# Designing a minibinder against ribonuclease VapC

The target is ribonuclease VapC from Thermoproteus.

Target sequence: MRLAVDTSVVLATLEGTTDALLEYAKRGWRLYITEYNLTEVMYVLCRRLGAEAARRAVERLLNSRTLRPYPAADLHGEAAMCKCRHAISLPDCYTIALARRLNTRALFMREKELEKALKRGELADIVQFV

Starting binder sequence: NIKEINDEEAKETIEKIKQKVEEAKDNEEIRKIVLTFGILRLEYLLTQKNISEEVKKEIREAIRSLLDQLDN

Structure prediction before any mutation:
């Protein structure tokens, strides 16, 4: 059982807005994040917490193996096609590209641009909200 | 939502994490996961503006305890 996890879910878990990442991990799900989305986690945490705290948080996530990094280099083409076809952010497109590569779903916090895409009949086979 | 965590909410978070660790005591794999996320959540709380230094001291003590459990 595998899931591709978006930046938004990692940040929401650290902020206490959701327990979803913890609950999936407790159920034995293998949780993957692209290196591109990890960079986004790092810089958002850096702006909020400072560089030292951001580095420690990401190191702890990776060392625990509850969140597994996936090389972004393998996903550039698929992420670009996603961005070309859908009016959503590039980081979201990397998470979707990862989910397609792993033949699974992409887990997101609800956001307006993804909801609009779903209403247009786009990405329903891949997007899963917390 | 996002987040103006205060002293009372921080103390509640500490207690909830301790409870989850105790509930996982018989499953080492789950216990390590709960400890890891507990430490991450508490480290995030240390950066909140609305938490007093007194409660931040409690948070640091809780982090140390969880780290000891994770590393041992």

Every structure and every effect on binding described here comes from computation, not from experiment.

## Helix 2 of the binder

Q: Trial 1 makes the replacements I33H and T47L in the starting binder, which serves as the template (the best design so far). What happens?

A: Predicted affinity is about the same, and the template stays. H33 keeps isoleucine's contact with target A25 but loses K26, while L47 reaches target A53 as well as L49.

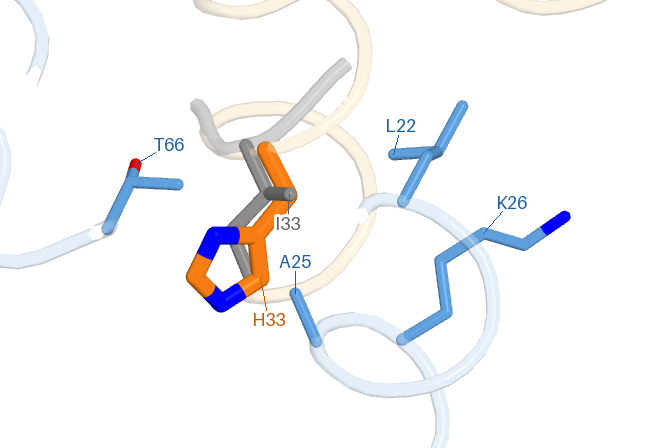
I33H near target L22, A25, K26 and T66, with the old side chain gray, the new one orange and target residues blue. Throughout, dashed lines are the polar contacts of just the one model drawn; the description keeps to bonds found in a majority of the models.

Q: What do I30T and R41K do in trial 2?

A: Predicted affinity is far lower. Binder position 30 still touches target K26. Binder R41 hydrogen-bonds to the backbone of target L14 and E15 and lies against E15 and G16, whereas lysine keeps only the E15 bond. Losing arginine's broad, branched tip is a plausible cause, though it is not isolated here.

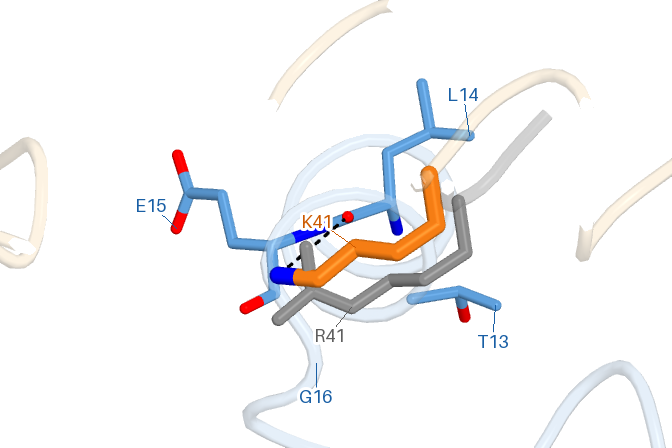
R41K beside target T13, L14, E15 and G16.

Q: How does L40K fare in trial 3?

A: It gives much lower predicted affinity. Binder L40 nestles among target L14, A57, R60 and L61, while lysine cannot be placed reliably. A positive charge probably suits neither this greasy patch nor the nearby arginine.

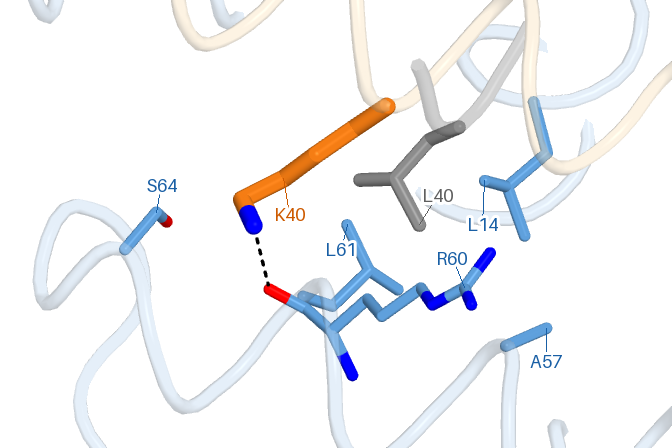
L40K with target L14, A57, R60 and L61.

Q: Trial 4 tries E43D. What follows?

A: Predicted affinity is lower. Binder E43 forms a salt bridge with target R60, but aspartate makes no lasting contact. The charge is the same, so the shorter reach is the likely problem.

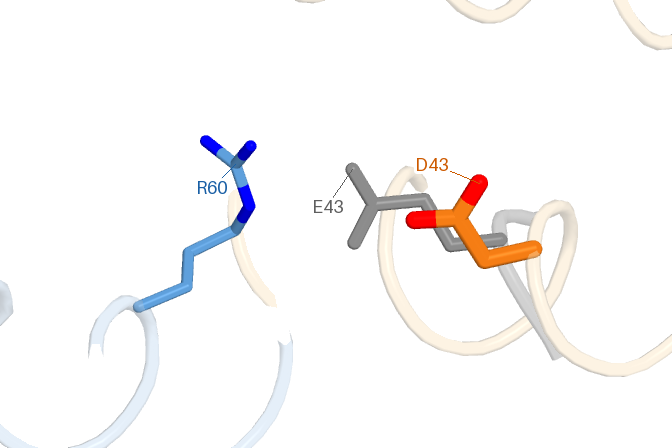
E43D and target R60.

Q: What comes of L40W in trial 5?

A: Predicted affinity is higher, and W40 enters the template. Tryptophan gives up target L14 and A57, keeps R60 and L61, extends to S64, T66 and L67, and hydrogen-bonds to the R60 backbone. Its wide ring and NH donor may explain the gain. Nearby, binder F37 gains target A25, and binder T36 loses target S64.

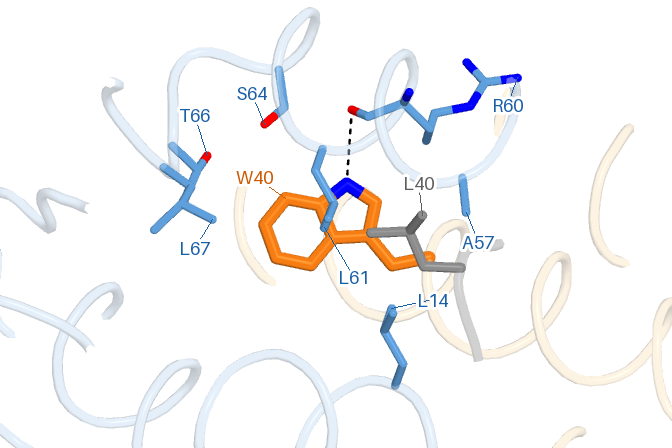
L40W among target L14, A57, R60, L61, S64, T66 and L67.

Q: Trial 6 combines I33G and W40F. What is the result?

A: The pair has far lower predicted affinity, and the binder shifts on the target. Glycine has no side chain to rest on target A25 and K26. F40 meets target L14 and A57 and cannot make tryptophan's hydrogen bond. Either replacement could be responsible.

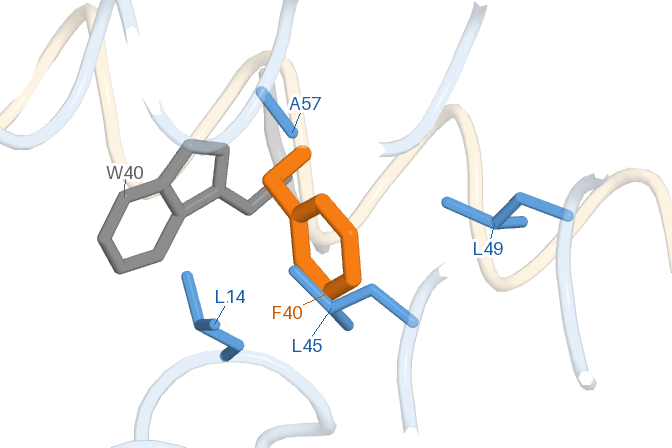
W40F near target L14, L45, L49 and A57, with the old binder overlaid on the new pose.

Q: And I33F with F37W, in trial 7?

A: Predicted affinity comes out lower. F33 spreads over target L21, L22, A25, L31 and T66, and W37 newly reaches target V10, L61 and L67 and hydrogen-bonds to T66. However, the binder moves, and its W40 loses target R60 and T66. The added bulk may cost more at neighbouring positions than it gains locally.

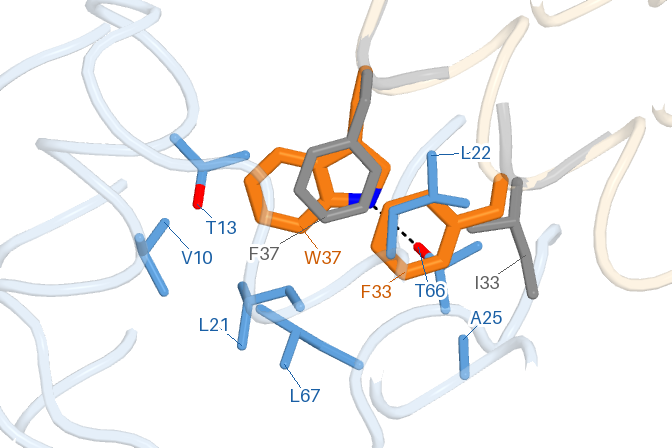
F37W and I33F near target V10, T13, L21, L22 and T66, with the old binder overlaid on the new pose.

Q: What happens with I30L and Y44P in trial 8?

A: Predicted affinity is much lower. Binder position 30 keeps target K26. Binder Y44 covers target L14, E15 and L49, but proline reaches only L49, and binder W40 loses its hydrogen bond. Proline also tends to distort helices, making it the likelier cause.

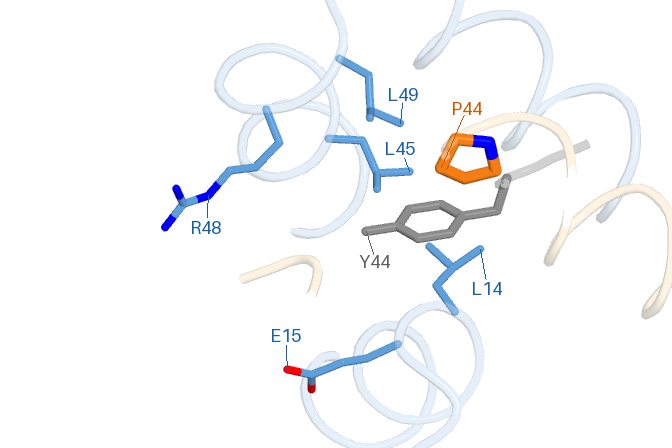
Y44P facing target L14, E15, L45, R48 and L49.

Q: Trial 9 pairs F37L with N72Q. How does it compare?

A: Its predicted affinity is lower than the template's. L37 retains target T13 and T66 but loses L21, L22 and A25, and the binder shifts. Binder position 72 has no stable contact in either form, which suggests that losing the ring matters in this template.

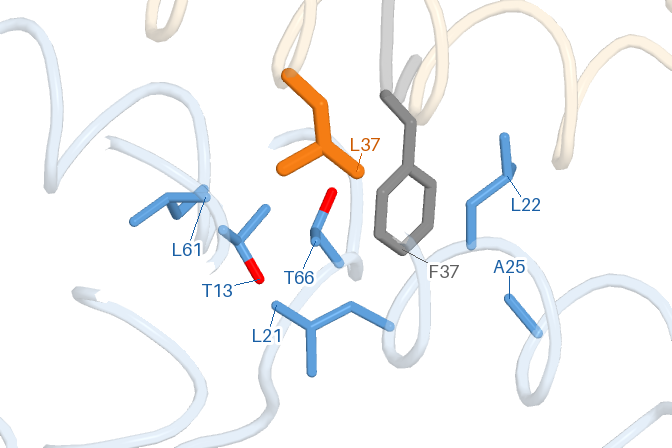
F37L with target T13, L21, L22, A25 and T66.

Q: What if F37L comes with I33K, as in trial 10?

A: Predicted affinity is far lower. K33 trades target K26 for T66, and L37 holds only target L22 and T66. As the binder moves, its I39 and W40 both lose target R60, which may account for part of the drop.

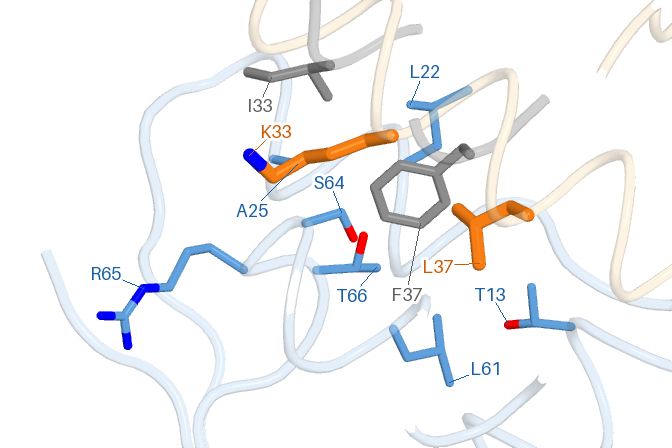
F37L and I33K near target T13, L22, A25 and T66.

Q: What does R41H do in trial 11?

A: This replacement leaves predicted affinity much lower. Histidine only grazes target L14, E15 and G16, without arginine's backbone hydrogen bonds. As a lone replacement, it supports the inference from trial 2 that this site needs arginine's reach and donor groups.

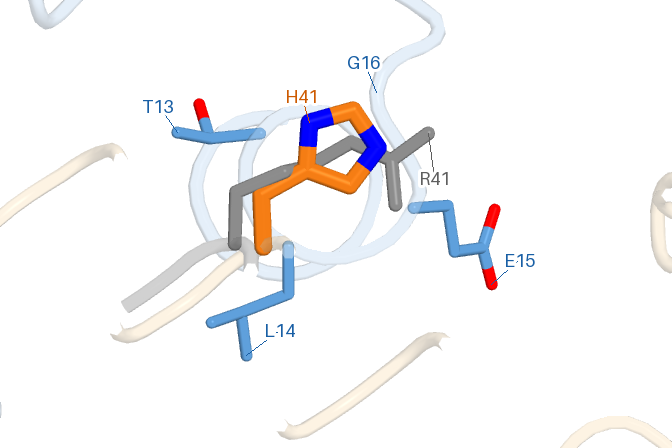
R41H beside target T13, L14, E15 and G16.

## The rim of the interface

Q: Trial 12 introduces I2F and L67K. What changes?

A: Predicted affinity hardly moves, so neither is kept. Binder I2 touches target R48, and F2 adds target L11, E15 and V44. Binder L67 only brushes target R60, and lysine puts a like charge beside it. The effects may cancel, or both may be small.

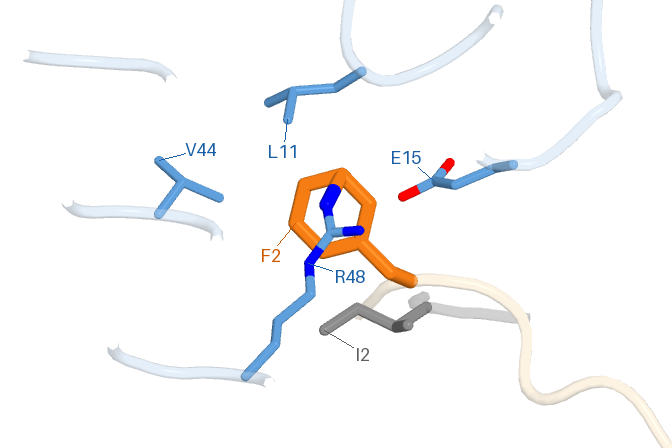
I2F with target L11, E15, V44 and R48.

Q: How do K20Y and V34I fare in trial 13?

A: They give far lower predicted affinity. Binder K20's salt bridge to target D19 gives way to tyrosine hydrogen bonds with target D19 and E23 and contacts with L22 and K26. Binder position 34 stays marginal, and the pose changes. The lost charge pair or the movement could outweigh the new contacts.

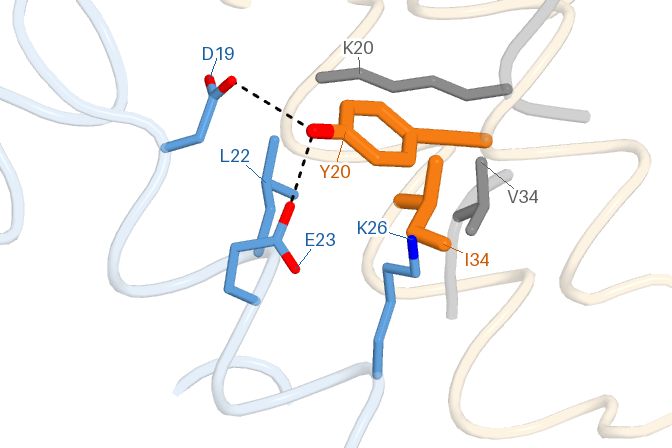
K20Y and V34I near target D19, L22, E23 and K26.

## The middle of helix 2 and the loop before it

Q: Trial 14 combines F37L and W40T. What is the outcome?

A: Predicted affinity is higher, and both enter the template. L37 keeps only target T13 and L22. T40 leaves tryptophan's site around target S64, T66 and L67, sits against L14 and A57, and hydrogen-bonds to R60. Binder I30 gains target A25, V34 gains target L22, and I33 moves from target A25 and K26 to T66. Since both earlier designs with L37 beside W40 lose ground, the smaller residues may fit well as a pair, though neither can be credited alone.

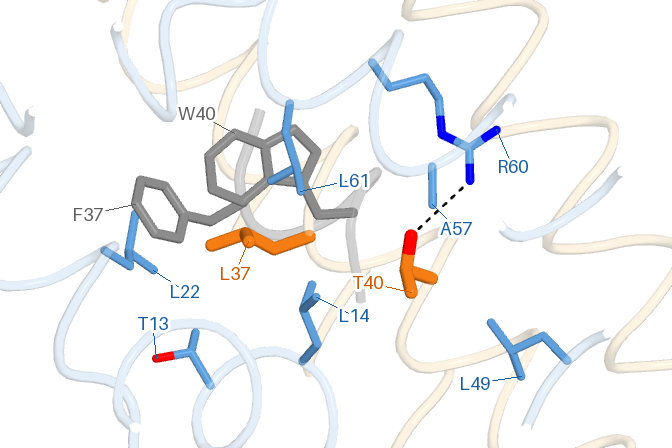
F37L and W40T among target T13, L14, L22, A57 and R60.

Q: What does I33K do alone in trial 15?

A: Predicted affinity is essentially unchanged, and the template keeps I33. Lysine retains target T66 and adds A25, perhaps through its hydrocarbon stem. The contrast with trial 10 suggests that the effect of K33 with L37 depends on binder position 40.

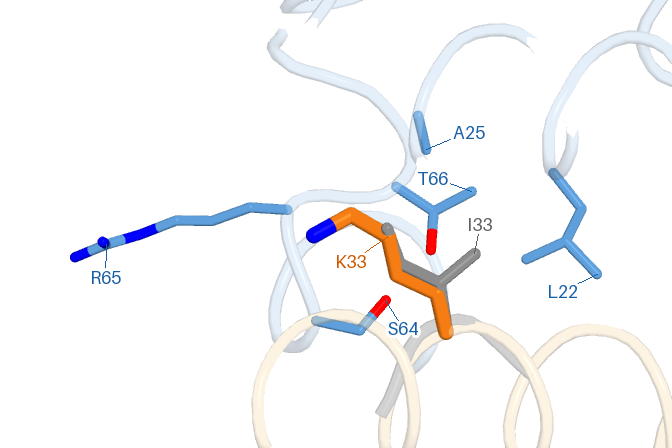
I33K near target L22, A25, S64, R65 and T66.

Q: What about D26G in trial 16?

A: Predicted affinity remains similar, and the replacement is not kept. Neither residue at this binder loop position makes a lasting target contact. Binder Y44 loses target L49 at no evident cost.

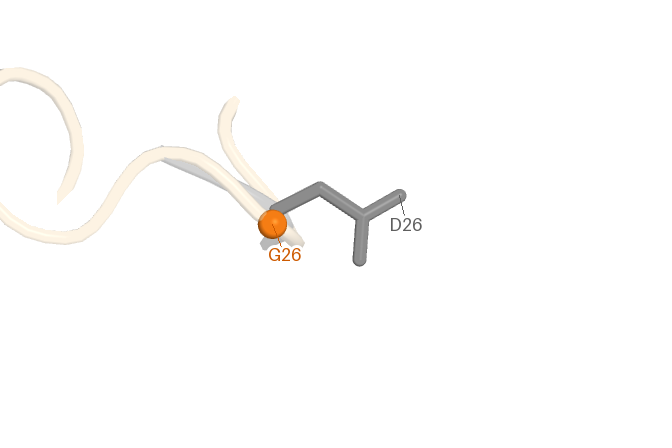
D26G, with no target residue close enough to be drawn.

## What the target wants

The best design comes from trial 14. It differs from the start by F37L and L40T, has far higher predicted affinity, and its interface is modelled with confidence.

Final binder sequence: NIKEINDEEAKETIEKIKQKVEEAKDNEEIRKIVLTLGITRLEYLLTQKNISEEVKKEIREAIRSLLDQLDN

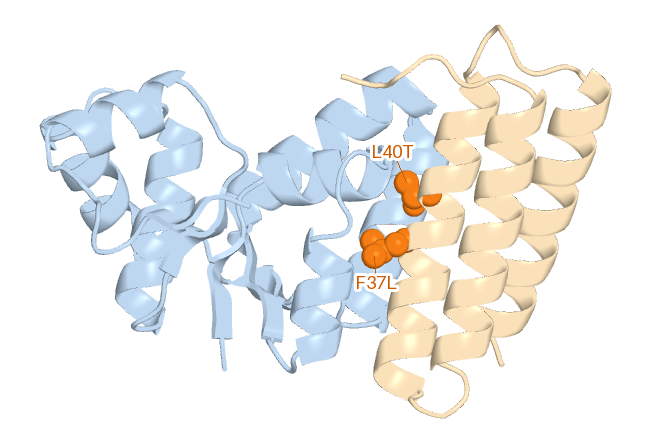
The final complex, with the target pale blue, the binder pale orange and side chains that differ from the start as orange spheres.

The predictions favor an interface carried by binder helix 2. The clearest needs are arginine at 41, bonding to the target backbone around E15, and glutamate at 43, long enough to reach target R60. Paired replacements suggest also keeping binder Y44 across target L14, E15 and L49, and binder K20 opposite target D19.

Binder positions 37 and 40 are best chosen together. The favored pair is a hydrophobic leucine against target T13 and L22 with a small threonine that touches target L14 and A57 and hydrogen-bonds to R60. Phenylalanine with tryptophan comes next.

The predictions argue against lysine at binder position 40, histidine at 41 and aspartate at 43, and less directly against lysine at 41, proline at 44 and enlarging 33 and 37 together. More contact does not by itself mean higher predicted affinity.